Substitutions in a nanobody directed at a bacterial tRNA-binding domain

The nanobody covered a patch of a bacterial tRNA-binding domain-containing protein centred on a strand and the loop that follows it. The patch held acidic side chains, a proline and a glycine, with basic residues on the flanks. All structures and outcomes described here are model predictions, and experiments might show different effects.

Target sequence: MGTVSFEEFSRIEMRVGKVESVEDHPGADKLYILRVNIGDRTIQTVAGLKPYMNREALKGRLVTVVVNLEPAMLRGVRSEGMILAAQEGERVVLLVPDGEIGAGARIR

Starting nanobody sequence: QVQLAESGGGLVQAGGSLRLSCAASGRNFRPKTMGWFRQAPGKERDFVAGIIISTGRTYYADSVKGRFTITRDNYKNTLYLQMDSLKPEDTAVYYCKGIYESLSSTKEISVWGQGTLVTVSS

Predicted complex (target, then binder):
Amino acid sequence: MGTVSFEEFSRIEMRVGKVESVEDHPGADKLYILRVNIGDRTIQTVAGLKPYMNREALKGRLVTVVVNLEPAMLRGVRSEGMILAAQEGERVVLLVPDGEIGAGARIR
Amino acid sequence: QVQLAESGGGLVQAGGSLRLSCAASGRNFRPKTMGWFRQAPGKERDFVAGIIISTGRTYYADSVKGRFTITRDNYKNTLYLQMDSLKPEDTAVYYCKGIYESLSSTKEISVWGQGTLVTVSS
């Protein structure tokens, strides 16, 4: 893979989000439907986190969200962003703020 | 343990309607989500419609929006799919699916019915 310029990277908009609700996706065993507060609005996102974490561990949690992706339909459900996670083998963990910060904070 | 049984399939002319039912039986589990899938010969099983039990929120595949309606009767523990304005491409075996949570633990199970055939003739 080649490199990415700072200008290219800078076009990606990321926010700290707060997970307001988590539902099982009725059309996919591994997907959650999440509503995430990103400060000025709440977005809906679809994420393959169910194999790795339960709903209670997600609700109310701060997460890192890419908010300017083109919306996608995932098994009949609109997804408006992407929650960032790190994966090592079968282990998946969320990227989260290291300290206290509010939903909607910009990530740079 | 939970068992799901579909009924209501059959042969119908294009433009017609059918109502599918999915009866749930069993104890010690409660439904979290339920939905309908369909499988045409030689194809994978596709999502059709789903409902989140706690909120009543519904989701539909684009191909059936406006024509199909998913509902649930909590008293009868029965899931329905009302299929209107049927097209030949809706021909498939329709399956009911539920994600259930144990009443005594945090265990979840995924349960499928055996399917009911819907044939739409032109």

Residues are numbered sequentially along each chain, without an antibody numbering scheme. Substitutions were always in the binder, and each variant was compared with the parent sequence, meaning the best design up to that point.

T33S altered a CDR1 threonine that rested against target P26. Introduced into the binder, it gave a lower predicted affinity. No reliable binding pose emerged. Serine keeps the hydroxyl but lacks the methyl group, so it probably offered a poorer surface to the nonpolar proline ring.

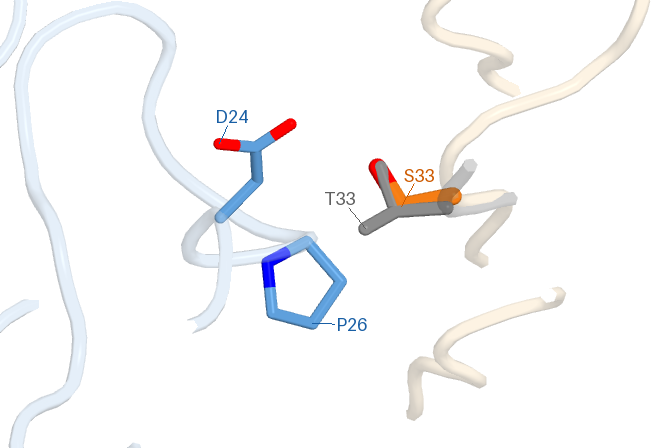
T33S near target D24 and P26, with the old side chain in gray, the new one in orange and target residues in blue. These views use one predicted model apiece and draw its polar contacts as dashes; only those that persist from model to model count as bonds in the text.

I52R replaced a CDR2 isoleucine lying against target E23 and P26. The modelled result was a loss of binding, and the complex could not be placed with confidence. Although arginine complements the charge of E23, it may have been too long for this position.

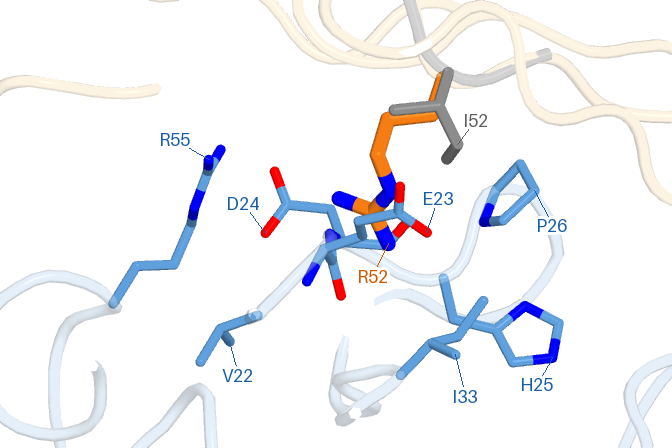
I52R laid onto the parent's pose, near target E23, D24 and P26.

I52D put a short acid in place of the same isoleucine. With it, the binder was expected to bind less tightly, again without a dependable pose. A carboxylate here would plausibly be repelled by target E23 and D24.

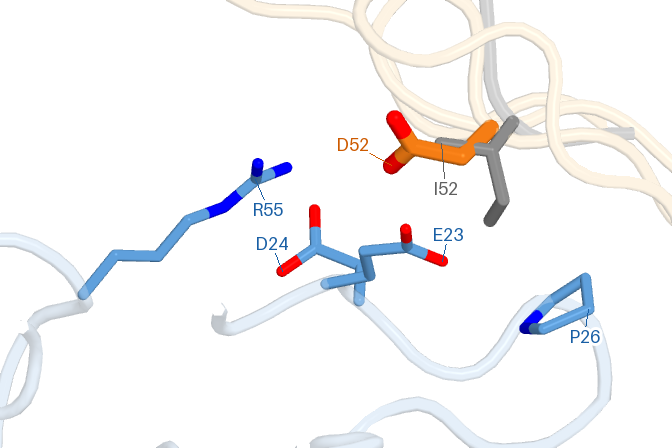
I52D near target E23, D24 and P26.

T33A/E108Q changed the threonine on target P26 together with a CDR3 glutamate that formed a salt bridge with target K50 but lay close to the acidic D24. This binder was predicted to stick to the target better than the parent sequence. A33 still contacted P26, and Q108 hydrogen-bonded to D24 and K50, although binder K32 lost its salt bridge to D24. A neutral amide can engage an acid and a base without repelling either, but this variant did not separate the effects of the substitutions. Both were carried forward.

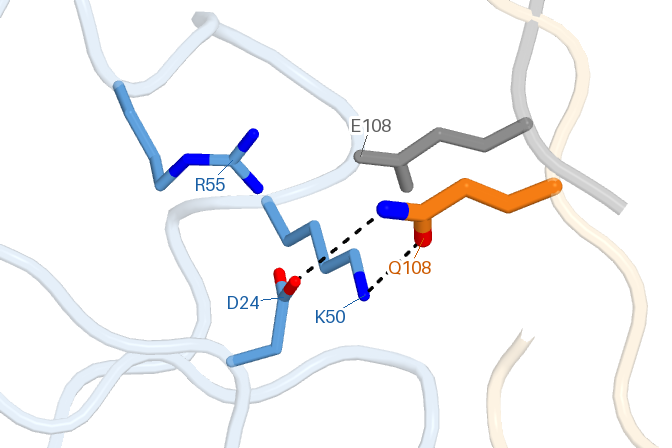
E108Q with target D24, K50 and R55.

T55K/Y59S altered two CDR2 residues: T55 grazed target E23, while Y59 hydrogen-bonded to E23 and lay against I33 and V77. In the model, this binder fell far short of the parent sequence and had no trustworthy pose. Removing the aromatic ring from a hydrophobic patch was a plausible cause, though the long lysine may also have interfered.

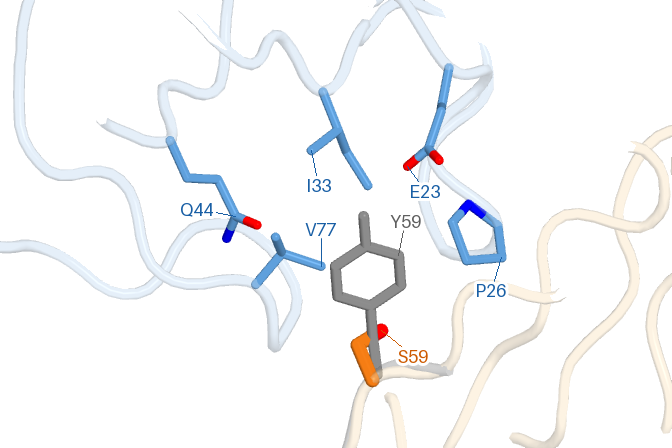
Y59S laid onto the parent's pose, near target E23, I33 and V77.

I51L/R57K changed an isoleucine in marginal contact with target P26 and an arginine that formed a salt bridge with E23 near the like-charged R35. In terms of predicted binding, the pair was a large step backward, and the pose was uncertain. Lysine may not reproduce the reach and geometry of arginine, or leucine may have disturbed CDR2.

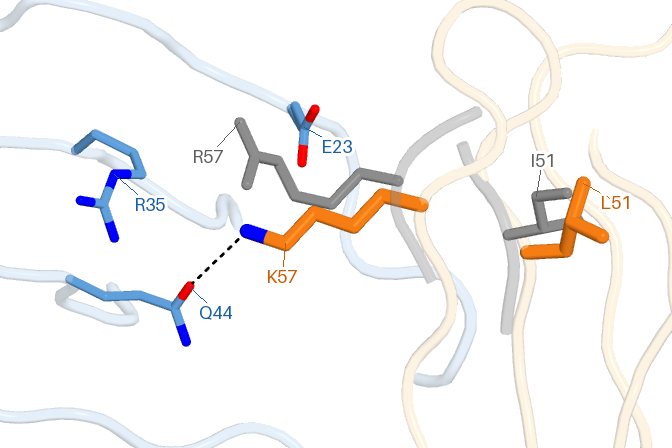
I51L/R57K near target E23, R35 and Q44.

I52L/Y59F replaced the isoleucine on target E23 and P26 and the tyrosine contacting E23, I33 and V77. Computed affinity was severely compromised, and no convincing complex was obtained. Phenylalanine lacks the hydroxyl that could bond to E23, and leucine branches farther from the backbone than isoleucine; either difference could have been responsible.

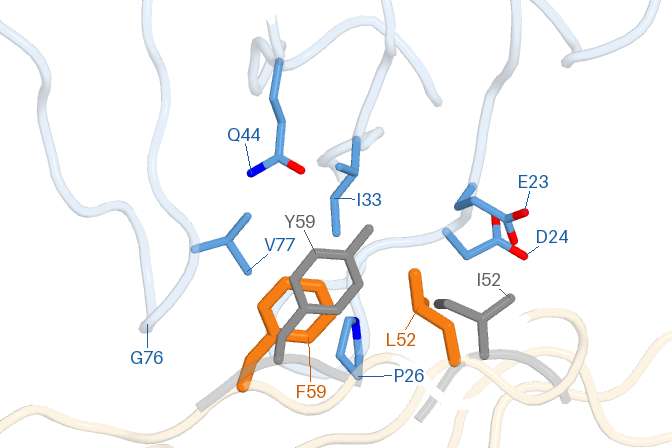
I52L/Y59F near target E23, P26, I33 and V77.

E101R reversed the charge of a CDR3 glutamate at the edge of contact with target R55. The predicted result was a large loss of binding, with no well-defined pose. Repulsion between the arginines was the likely reason, suggesting that charge mattered even where direct contact was slight.

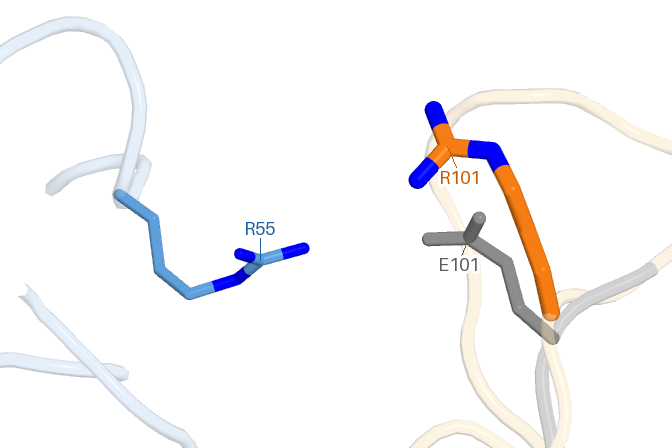
E101R near target R55.

I99F/Q108E enlarged a CDR3 isoleucine that lightly touched target D24, H25, P26, D29 and K50, and restored the acid in place of the glutamine bonded to D24 and K50. The binder was expected to bind less tightly, and its placement was unreliable. The ring may have crowded the loop, and the glutamate may have renewed the repulsion from D24.

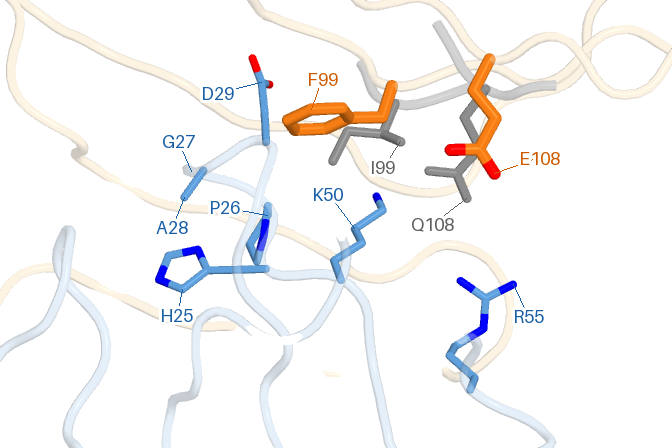
I99F/Q108E near target H25, P26, D29 and K50.

K32L removed a CDR1 positive charge close to target R55. This binder was predicted to hold the target about as well as the parent sequence, which was retained. L32 only brushed D24 and R55; elsewhere, binder R57 gained packing against E23 and Q108 lost its hydrogen bond to D24. Any relief of repulsion was apparently small or offset.

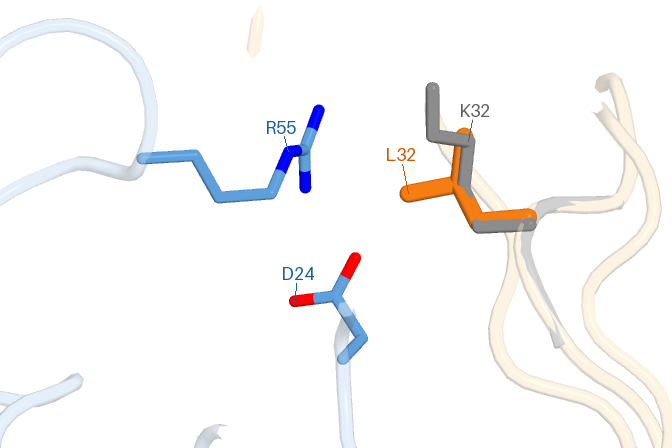
K32L with target D24 and R55.

Q108E/S110I replaced the glutamine bonded to target D24 and K50 and a CDR3 serine hydrogen-bonded to D29. This binder underperformed the parent sequence in the model. E108 formed a salt bridge with K50 but sat near D24, and I110 lay against D29 without a hydrogen bond. Binder K32 regained its salt bridge to D24 and R57 packed against E23, yet these gains seemed not to cover the cost of the adjacent acids, the missing hydroxyl or both.

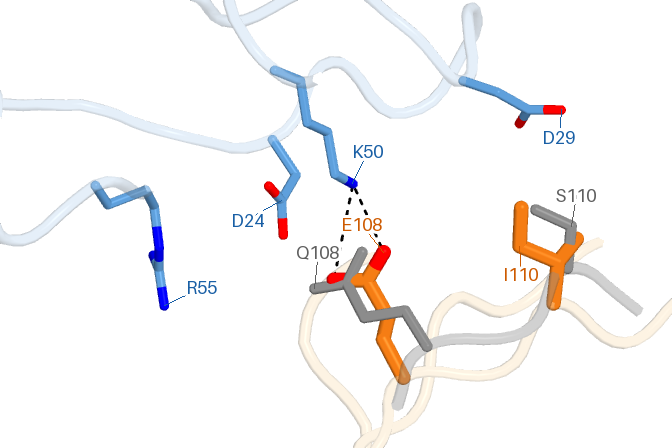
Q108E/S110I with target D24, D29 and K50.

I52T introduced a small hydroxyl-bearing residue where isoleucine met target E23 and P26. In terms of predicted binding, it was a large improvement, and it was carried forward. T52 hydrogen-bonded to E23 while still packing against it. Binder T55 gained a backbone hydrogen bond to E23, and K32 and A33 settled against D24. Threonine keeps the branching of isoleucine in a smaller side chain that can donate a hydrogen bond, which probably let the binder sit closer. Arginine, aspartate and leucine all lacked that combination.

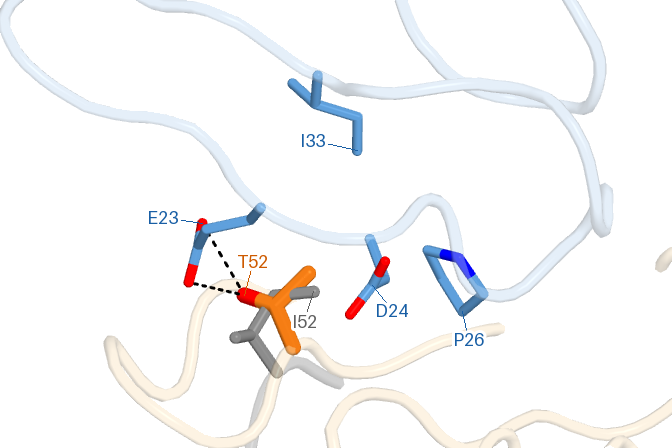
I52T with target E23, D24 and P26.

T55S removed a methyl group from a threonine that now packed against target E23 and held it through hydrogen bonds, including from the backbone. Modelled affinity improved, and the substitution joined the parent sequence. S55 kept the hydrogen bonding and gave up the packing. The methyl was apparently dispensable, and its removal may have eased the fit around the carboxylate.

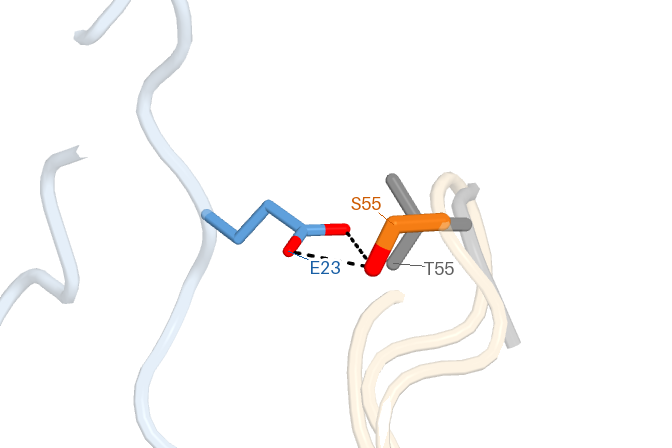
T55S with target E23.

I51V/S110Y shortened the isoleucine that grazed target P26 and enlarged the serine bonded to D29. The computed result was essentially no change in binding, and neither substitution was kept. V51 remained marginal to P26, and Y110 lay against D29 instead of bonding to it. Binder K32 lost its packing on D24 and R57 its salt bridge to E23, losses that the ring's contact may have balanced.

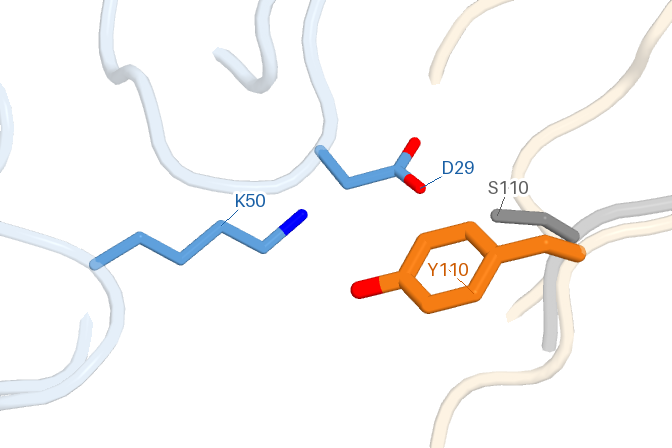
S110Y, from the I51V/S110Y variant, with target D29 and K50.

I99K placed a positive charge where isoleucine lightly touched target D24, H25, A28, D29 and K50. With it, the binder was expected to bind less tightly. K99 hydrogen-bonded to the backbone of H25 and A28 but lay close to K50, and binder E101 moved near target E56. The K32 packing and Q108 hydrogen bond to D24 were lost, as was the R57 salt bridge to E23. Like-charge repulsion and a shifted interface probably outweighed the new bonds.

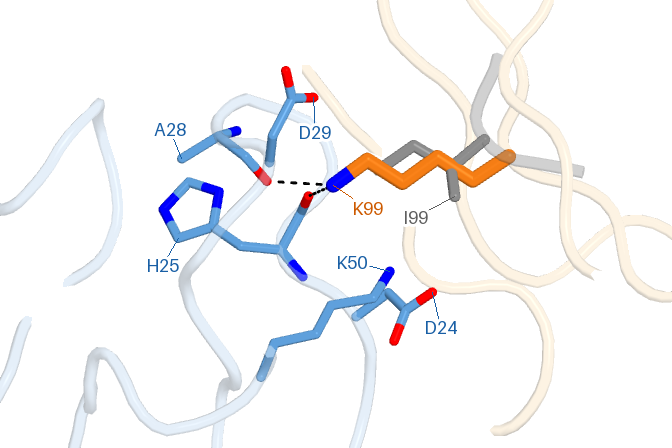
I99K with target H25, A28, D29 and K50.

S110Y was then made alone, again replacing the serine bonded to target D29. The binder was predicted to stick about as well as the parent sequence, so serine stayed. Y110 rested against D29, and binder K32 lost its packing on D24. Packing could apparently stand in for the hydrogen bond here, and the similar outcome with I51V suggested that valine had been close to neutral.

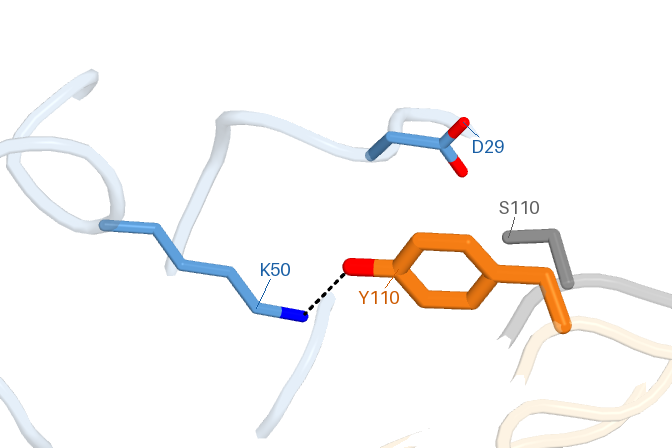
S110Y with target D29 and K50.

Q108E on its own restored the acid in place of the glutamine bonded to target D24 and K50. This binder underperformed the parent sequence in the prediction and was not kept. E108 formed salt bridges with K50 and R55, and binder I99 gained packing on D24, but E108 lay close to D24 and binder R57 lost its salt bridge to E23. Every variant that restored this glutamate fared worse, consistent with repulsion from D24 outweighing attraction to the basic residues.

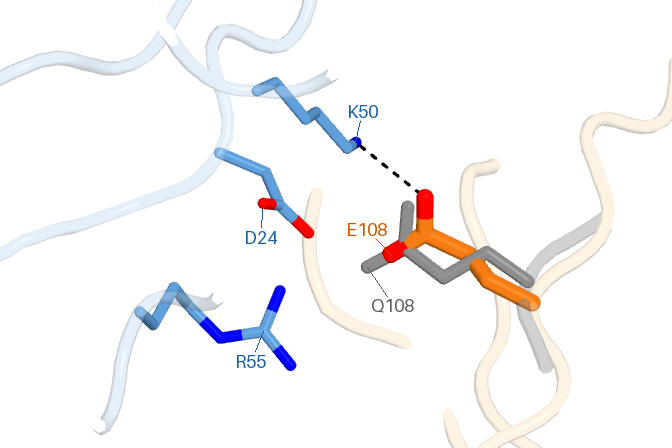
Q108E with target D24, K50 and R55.

The best design overall carried T33A/I52T/T55S/E108Q. It was predicted to bind far better than the starting nanobody, and its interface was modelled with confidence.

Final nanobody sequence: QVQLAESGGGLVQAGGSLRLSCAASGRNFRPKAMGWFRQAPGKERDFVAGITISSGRTYYADSVKGRFTITRDNYKNTLYLQMDSLKPEDTAVYYCKGIYESLSSTKQISVWGQGTLVTVSS

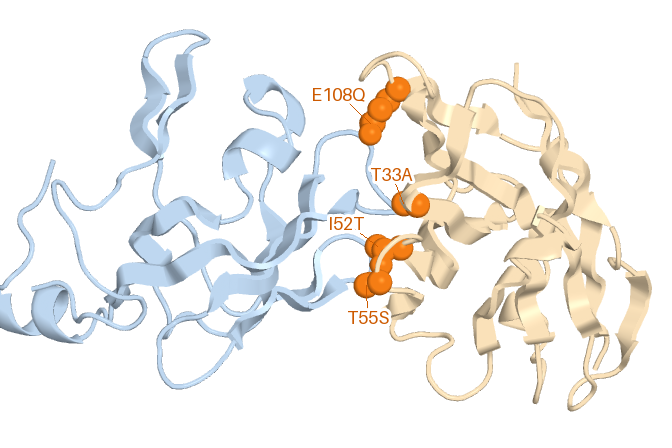
The final complex, with the target in pale blue, the binder in pale orange and the side chains that differ from the start as orange spheres.

The predictions favored surrounding target E23 with small hydroxyl side chains at binder positions 52 and 55, supported by a salt bridge from R57. The nonpolar part of the site was covered by binder A33 on P26, framework F37 and F47 on G27 and its surroundings, and Y59 on I33 and V77. The framework residues were never varied, and R57 and Y59 were changed only alongside other residues, so their individual importance remained an inference. In CDR3, the predictions favored a neutral amide at 108 between target D24 and K50 and an acid at 101 facing R55. Target D29 was held by binder K97, also untested, and by S110, where tyrosine served about equally well; position 32 accepted lysine or leucine. The predictions argued against serine at 33, arginine or aspartate at 52, lysine at 99, arginine at 101 and glutamate at 108. On this surface of interleaved charges, they favored compact, neutral hydrogen-bonding groups wherever a charged side chain would also meet a charge of its own sign.